Reshaping a nanobody against a bacterial PIG-L family deacetylase

The starting design is a 123-residue nanobody modelled against a bacterial PIG-L family deacetylase, which it meets mainly through its CDR2 and CDR3 loops. All structures and binding effects here are computed, not measured.

Target sequence: MTFVVVAAHPDDETISAGGRLLCLENPTIIHVTDGAPRNMLDAAEHGLATRDDYARARRAELTAALAIAGIGMERRRAIELVDQEASFHLAELAITLAEILREIRPDVVLTHPYEGGHPDHDATAFAVHAARGLLARAGDPVPALLEFASYHDKDGTMSVFDFLPCDDCEVQTIVLSGKERELKRRMIACFVTQQKTLAQFPIELERFRPAPPYDFTQPPHAGALFYERHDFGMPSAHWRALAREALETLGLSANNNRRFV

Starting nanobody: QVQLQESGGGLVQAGGSLRLSCAASERTSSITAMGWFRQAPGREREFLAQIEWDDNRTYYAESVKDRTTISRDNAKNTVYLEMNNLNADDTGIYFCAASSFGLFVIPAVAEYWGQGTQVTVSS

Predicted starting complex, target first:
């Protein structure tokens, strides 16, 4: 069984799957961004003078955290887009992911849901689904797709580790053991620059489901998205216009069934 | 090579119970979980229950969790499925599965399958 995780930022894999699945399955992990946005507010809070300094800090934190899970450099791939900018590279990202998946030939891919928590999470979900569409069109093996629970807006608050509703999507909840929780705490502690963000995520459980089909030209849910309530500079309508343009570029927009299976 | 052998299928009265067994031919260090699926006529295989190989943690499909139990006998390399209060919708072929991947919410992760055992629920 060959297993790949595609995560938008350094820490997403730990937040959602660090307690058991990463350690048990020992996947190859692909990171889409370096976790260092051009907006220097977070970096400045940690005494980091440049985006490059912050990106290096994020990489060092990730290396330490994944080493605790037994995941060495040979199981890591970095695409290194700038944090918060993956949405501007959707077509190229999908092509790059298709090439990596064609090389690895995984049986299973695990990634973000389309849920409006962060523009890069949604971009990663888009690009993995589109990459599977490109593999299918080429007659290549198409991996099974699972998603990990993350976060989204629910009536103005942060809903954590719950999925948006999906008929016929069986959710599997892993209740972590005491040993697994301690391992996850050790991994989390490595992300020194991310402690405020990581404090919002419980460590008692991790949740997964089969990825449903999505229409990435429609919002993931009604109402304002979580990232729209926060200053990411990305309206949902703009994100969807970028997704529509990427689907046209990739030749995936001709069928209104946007399932990439 | 792991081979899985189901037993315990057959005709069951509505309101009754099924009790299935799955014997594994050998234990390998790569197997993380065993589980049960079923396939009703004209439908796709449906996840029912999973048990983890190392620590007996169990997971159940929501639709059946209130009447279903999965269990294991490590000495016999055997996994059991019990389901109560059967109805006609429970008719189908029941499959045992094993995988090195610990999440059975989709059939594609199953690496080893038994041949299946027919369960038919009559009124």
């Amino acid at each position: 069984m060959t297993f790949v995780v595609v995560a938008a930022h350094p820490d997403d894999e730990t937040i959602s799957a660090g307690g058991r699945l990463l350690c048990l399955e020992n996947p190859t992990i692909i990171h889409v961004t370096d976790g260092a946005p051009r907006n220097m507010l977070d970096a400045a809070e940690h005494g980091l003078a440049t985006r490059d300094d912050y990106a290096r800090a994020r990489r060092a934190e990730l290396t330490a955290a994944l080493a605790i899970a037994g995941i060495g450099m040979e199981r890591r791939r970095a695409i290194e887009l700038v944090d918060q900018e993956a949405s501007f590279h959707l077509a190229e990202l999908a092509i790059t992911l298709a090439e990596i998946l064609r090389e690895i030939r995984p049986d299973v891919v695990l990634t973000h849901p389309y849920e409006g928590g962060h523009p890069d999470h949604d971009a990663t979900a888009f690009a993995v689904h589109a990459a599977r569409g490109l593999l299918a069109r080429a007659g290549d093996p198409v991996p099974a797709l699972l998603e990990f629970a993350s976060y989204h807006d629910k009536d103005g608050t942060m809903s954590v580790f719950d999925f948006l509703p999906c008929d016929d999507c069986e959710v599997q909840t892993i209740v972590l053991s005491g040993k697994e929780r301690e391992l996850k705490r050790r991994m989390i502690a490595c992300f020194v620059t991310q402690q405020k963000t990581l404090a919002q995520f419980p460590i008692e459980l991790e949740r997964f489901r089969p990825a449903p089909p999505y229409d990435f030209t429609q919002p993931p849910h009604a109402g304002a998205l979580f990232y729209e309530r926060h200053d990411f500079g990305m309206p949902s309508a703009h994100w969807r216009a970028l997704a529509r343009e990427a689907l046209e570029t990739l030749g995936l927009s001709a069928n209104n069934n946007r399932r990439f299976v | 090579q792991v081979q899985l052998q189901e037993s315990g299928g057959g005709l069951v009265q509505a309101g009754g119970s099924l009790r299935l067994s799955c014997a594994a031919s050998e234990r390998t260090s790569s197997i993380t979980a065993m589980g049960w699926f079923r396939q009703a006529p004209g439908r796709e295989r449906e996840f029912l229950a999973q048990i983890e190989w190392d620590d007996n943690r169990t997971y159940y499909a929501e639709s059946v969790k209130d009447r279903t139990t999965i269990s294991r006998d490590n000495a016999k390399n055997t996994v059991y499925l019990e389901m109560n209060n059967l109805n006609a919708d429970d008719t189908g072929i029941y499959f045992c599965a094993a995988s090195s991947f610990g999440l059975f919410v989709i059939p594609a992760v199953a690496e080893y399958w038994g041949q299946g055992t027919q369960v038919t629920v009559s009124s």

Numbering runs sequentially along each chain, without an antibody scheme. In CDR2, Glu52 and Asp55 form salt bridges with the target's helical Arg20, while Arg57 pairs with the target's Glu180. CDR3 lays Phe101, Leu103, Val105 and Ile106 over a largely hydrophobic surface that includes the target's Phe3, Leu146, Phe208 and Pro210. Each design makes replacements in the working design, the best nanobody so far, and is compared with it.

What does p.Phe101Ile + p.Val105Ile do? The pair comes out level in the prediction, so the working design stays. Ile101 gives up the target's Phe3, Val108 and Leu146 but gains Leu21 and a backbone hydrogen bond to Arg20. Ile105 trades the target's Glu170 for Leu146. Gains and losses in these hydrophobic swaps may simply cancel.

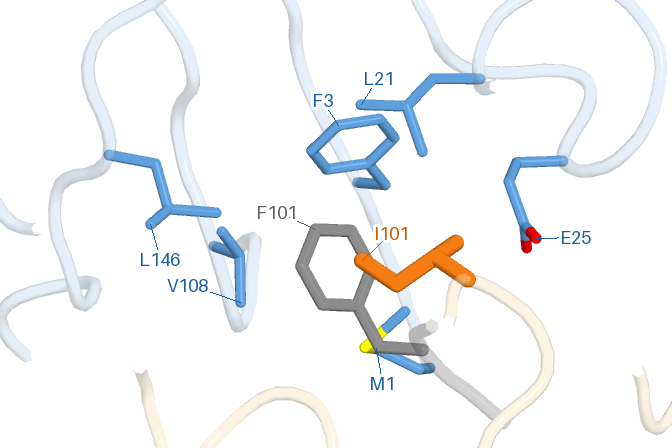
The p.Phe101Ile site, with the old side chain gray, the new one orange, and target residues including Phe3, Leu21 and Leu146 blue. Throughout, dashed lines are the polar contacts of just the one model drawn; the description keeps to bonds found in a majority of the models.

How about p.Thr32Ile + p.Ala108Glu + p.Val109Ala? This set is expected to help and becomes the working design. In CDR1, position 32 moves from the target's Leu24 to Cys23, a nonpolar neighbor that suits isoleucine. The longer Glu108 rests against the target's Ala144, which alanine only grazed, while position 109 stays marginal. Better packing is plausible, though no single replacement can take the credit.

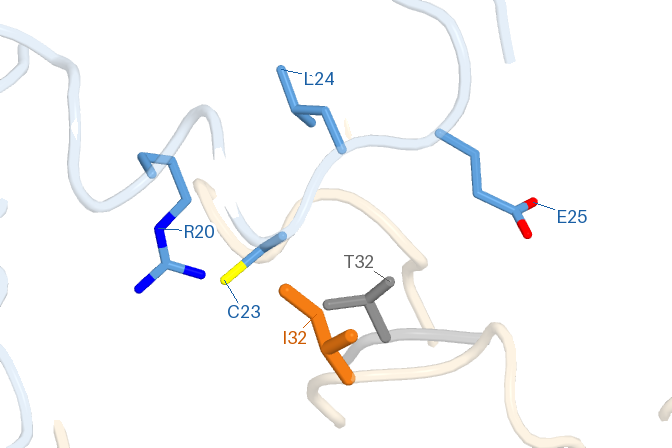
The p.Thr32Ile site with target Arg20, Cys23, Leu24 and Glu25.

What happens with p.Phe101Ala + p.Leu103Ile + p.Phe104Lys? The design falls far behind in the prediction and is dropped. No reliable binding position emerges, so new contacts cannot be read. Phe101 had covered the target's Phe3, Leu24 and Leu146, and Leu103 had touched Arg20, Leu146, Ile174 and Phe208. Shrinking one and reshaping the other, with a new charge next door, may disrupt this patch.

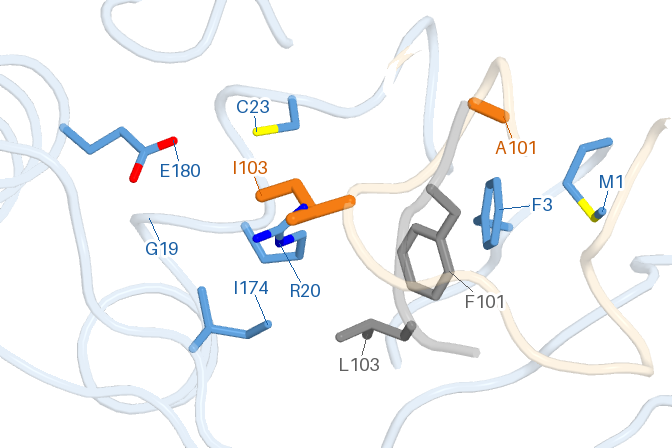
The p.Leu103Ile and p.Phe101Ala sites laid onto the earlier pose, near target Phe3, Arg20 and Ile174.

Where does p.Tyr59Gly + p.Phe101Leu + p.Gly102Ser lead? It is expected to hurt badly and is not kept. The nanobody shifts, bringing framework residues onto the target. Leu101 meets the target's Met1 and Val108 in place of phenylalanine's partners, and the backbone at 102 bonds to target Glu25 instead of Gln172. Tyr59 had made little contact, so its direct interactions explain little.

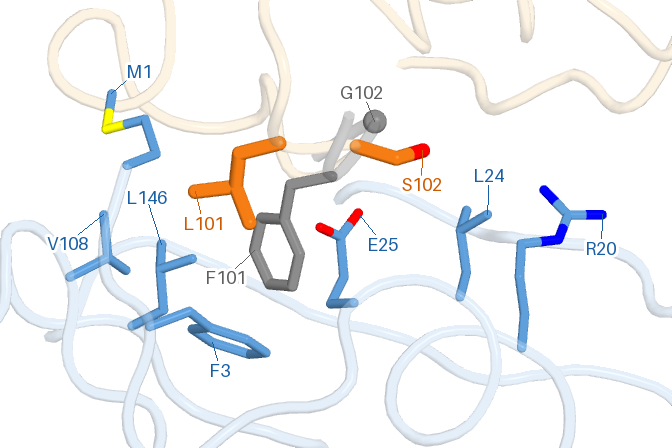
The p.Phe101Leu and p.Gly102Ser sites with target Met1, Phe3, Glu25 and Val108.

And p.Leu103Phe + p.Ile106Val + p.Ala109Asn? This comes out far behind in the prediction and is discarded. The model cannot place the nanobody with confidence. Phenylalanine may fit poorly where leucine sat, and valine offers less surface to the target's Val108, Leu146 and Pro210, which Ile106 covered.

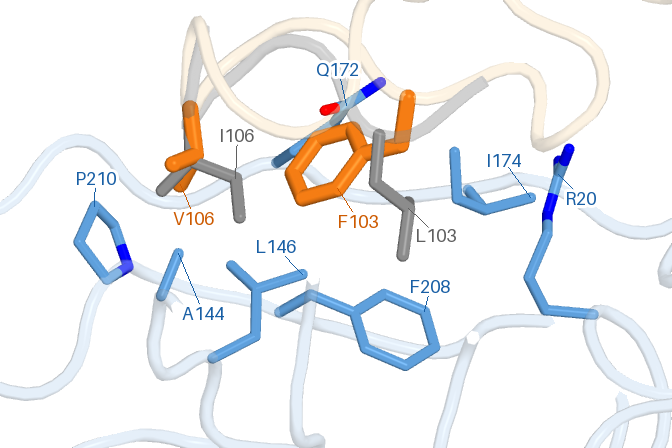
The p.Leu103Phe and p.Ile106Val sites laid onto the earlier pose, near target Leu146, Phe208 and Pro210.

What comes of p.Gly102Trp + p.Leu103Gly + p.Ile106Phe? The combination is expected to hurt, and the working design stands. Trp102 takes over all four target partners of Leu103, while Gly103 only brushes target Gln172 and Phe106 adds target Ala144. However, the binder's Phe101 and Val105 lose backbone hydrogen bonds, suggesting that filling the same spot from a neighboring position strains the loop.

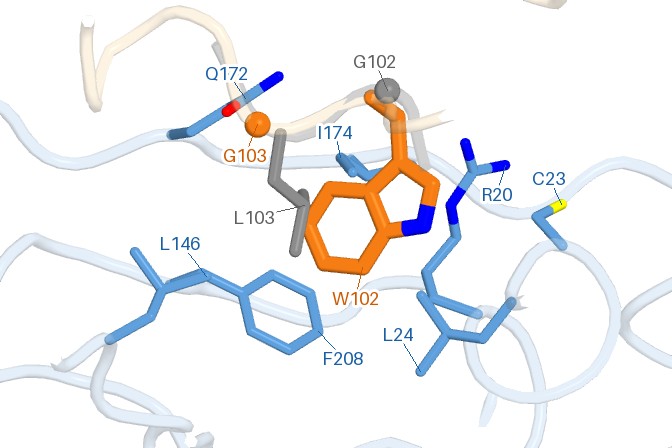
The p.Gly102Trp and p.Leu103Gly sites with target Arg20, Leu146, Ile174 and Phe208.

How does p.Val105Phe + p.Glu111Lys fare? It comes out behind in the prediction and is set aside. Phe105 reaches the target's Leu146, Phe208 and Arg209 but loses valine's backbone bond to Gln172, as does the binder's Gly102. Lys111 finds no lasting partner, whereas glutamate lay against the target's Met1. In this setting, the added packing may not repay those losses.

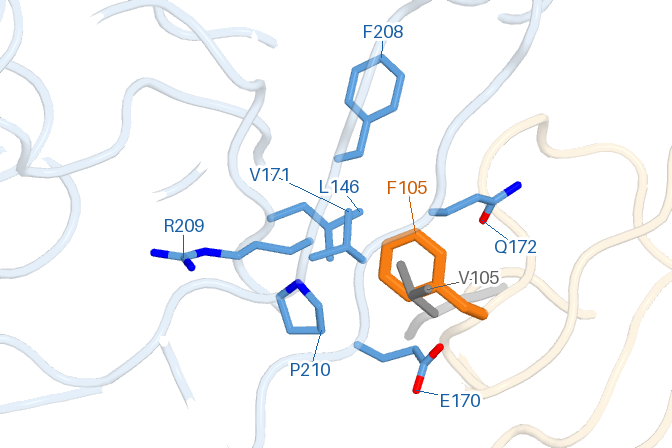
The p.Val105Phe site with target Leu146, Gln172, Phe208 and Pro210.

What about p.Glu52Asp + p.Arg57Pro + p.Gly102Ser? These replacements are expected to hurt and are not carried forward. Asp52 keeps the salt bridge to the target's Arg20, and Ser102 switches from target Gln172 to Glu25. Proline cannot supply Arg57's salt bridge to target Glu180 or its hydrogen bond to the Val175 backbone, a likely part of the cost.

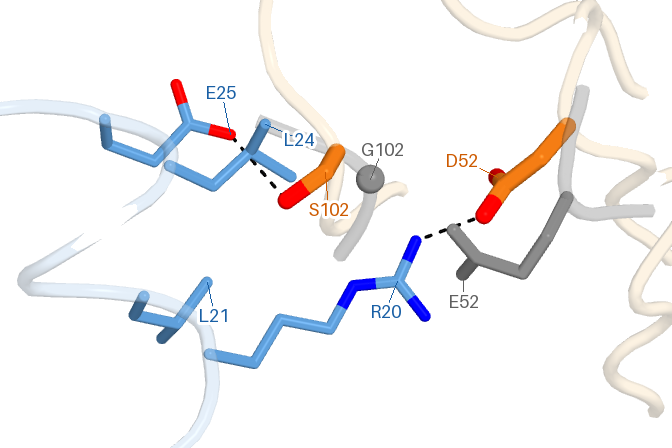
The p.Gly102Ser and p.Glu52Asp sites with target Arg20, Leu24 and Glu25.

What is the effect of p.Phe101Asn + p.Val105Phe + p.Ala110Val? The trio comes out ahead in the prediction and becomes the working design. Asn101 retains only the target's Phe3, Phe105 again spreads onto target Leu146 and Phe208, and Val110 stays peripheral. The binder's Ser100 gains a hydrogen bond to target Glu25, and the Gly102 backbone now bonds to target Arg20. Since Phe105 also appeared in a losing design, its value may depend on how the surrounding loop settles.

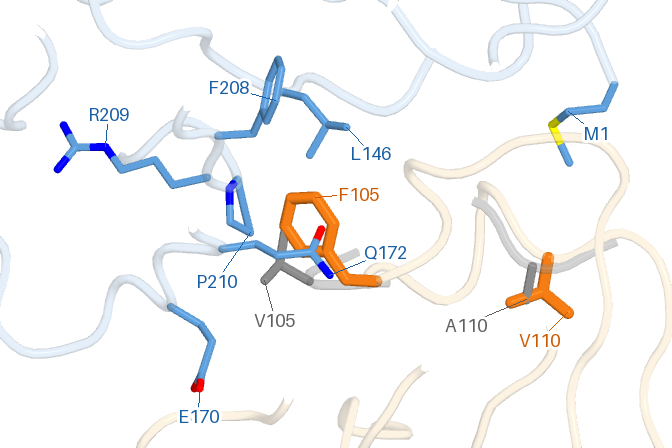
The p.Val105Phe and p.Ala110Val sites with target Met1, Leu146, Gln172 and Phe208.

How does the nanobody take p.Phe104Ser + p.Glu111Lys? The pair is expected to help, and both join the working design. Glu111 had been close to the target's Glu25, acid beside acid, and lysine turns that repulsion into a salt bridge. This pairing was absent when lysine was tried earlier, so it seems to depend on the rest of the loop. Neither residue at 104 holds a stable target contact here, though serine could contribute indirectly.

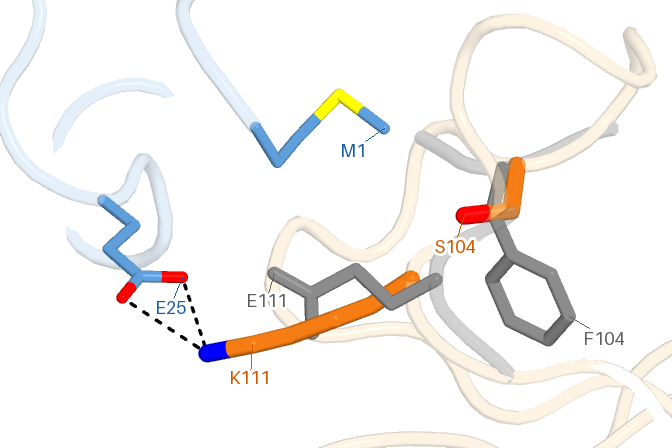
The p.Glu111Lys and p.Phe104Ser sites with target Met1 and Glu25.

What follows from p.Glu52Ala + p.Gly102Lys + p.Leu103Val? The prediction puts this design far behind, and it is dropped. No dependable pose is found. All three original residues engaged the target's Arg20, through a salt bridge, a backbone bond and packing, respectively. Removing the acid and adding a positive charge nearby probably makes a poor match for that arginine.

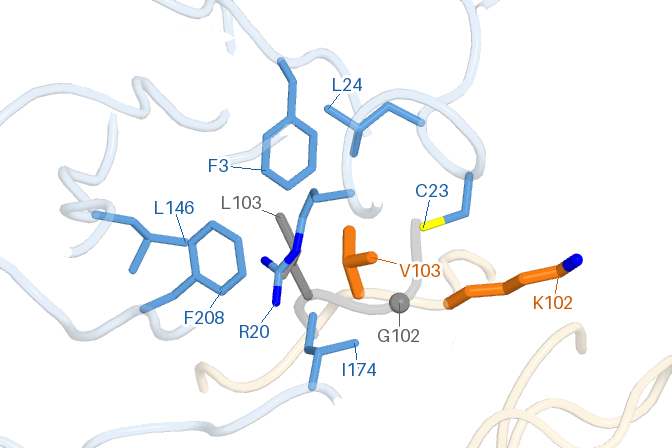
The p.Leu103Val and p.Gly102Lys sites with target Phe3, Arg20 and Phe208.

And p.Glu52Asp + p.Leu103Phe + p.Glu108Leu? A large predicted loss leaves the working design in place. The binding position is again uncertain. Aspartate has reached the target's Arg20 before, which casts more suspicion on phenylalanine crowding Leu103's spot against target Phe3 and Phe208. Losing Glu108, which lay on target Ala144, could also matter.

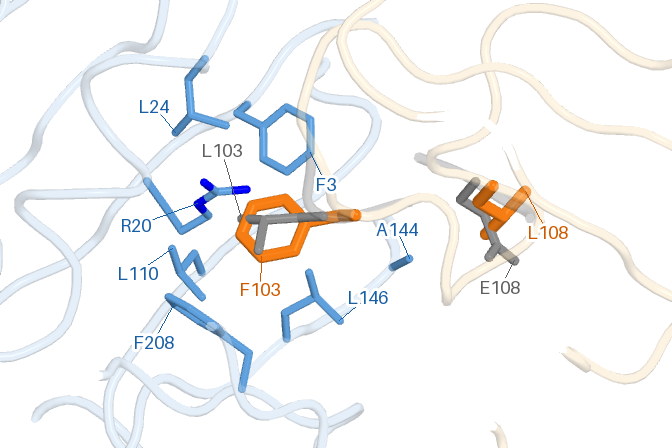
The p.Leu103Phe and p.Glu108Leu sites with target Phe3, Arg20, Ala144 and Phe208.

What does p.Arg57Tyr + p.Tyr59Met + p.Asn101Leu bring? It is expected to hurt severely and is not kept. With no trustworthy pose, only the old contacts offer clues. Tyrosine lacks the charge that paired Arg57 with the target's Glu180, and the other replacements alter the residues lying on target Ile174 and Phe3.

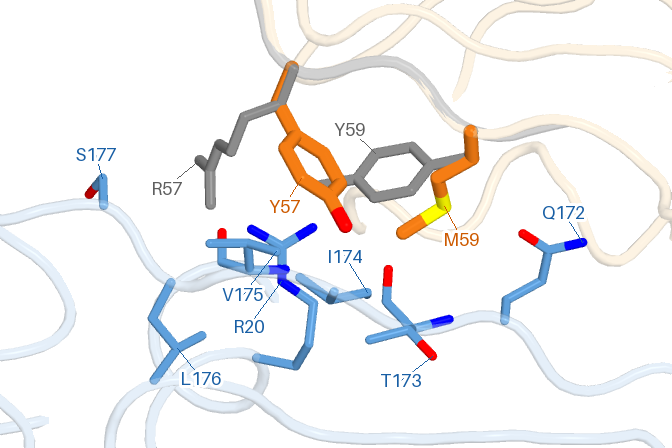
The p.Arg57Tyr and p.Tyr59Met sites laid onto the earlier pose, near target Arg20, Ile174 and Val175.

How does p.Trp53Leu + p.Ser100Thr + p.Phe105Leu turn out? It comes out behind in the prediction, so the working design remains. Position 53 has no persistent target contact either way, and Thr100 keeps the hydrogen bond to target Glu25 but loses the packing. Leu105 exchanges the target's Ile174 for Phe208 and Arg209, while Leu103 leaves target Phe3. These modest changes do not clearly explain the result.

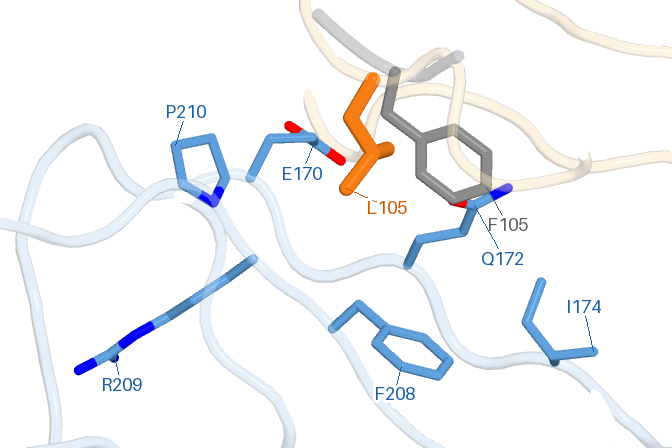
The p.Phe105Leu site with target Gln172, Ile174, Phe208 and Arg209.

The best design overall carries p.Thr32Ile + p.Phe101Asn + p.Phe104Ser + p.Val105Phe + p.Ala108Glu + p.Val109Ala + p.Ala110Val + p.Glu111Lys. It comes out far ahead of the start in the prediction, with a confidently modelled interface.

Its sequence: QVQLQESGGGLVQAGGSLRLSCAASERTSSIIAMGWFRQAPGREREFLAQIEWDDNRTYYAESVKDRTTISRDNAKNTVYLEMNNLNADDTGIYFCAASSNGLSFIPEAVKYWGQGTQVTVSS

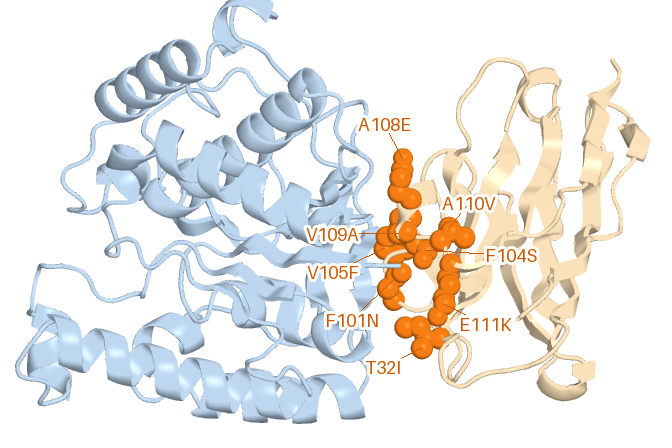
The whole final complex, with the target pale blue, the binder pale orange, and side chains that differ from the start as orange spheres.

The predictions favor a hydrophobic center bordered by matched charges. At the center, the binder's Leu103 meets the target's Phe3, Arg20 and Phe208, while Ile106 covers target Val108, Leu146 and Pro210. Phe105 and Tyr59 lay aromatic rings against target Ile174, and Ile32 adds nonpolar contact with target Cys23. Position 101 can be small and polar, at least as asparagine in this loop.

Around that center, the favored partners are an acid at binder position 52 for the target's Arg20 and arginine at 57 for its Glu180 and Val175 backbone. The target's Glu25 suits a hydroxyl at 100 and, where the loop lets it reach, lysine at 111. Every design that replaced Glu52, Arg57, Tyr59, Gly102, Leu103 or Ile106 fell behind, although always with other replacements alongside. The predictions therefore favor keeping these residues, and especially avoiding a side chain at 102 or a different shape at 103.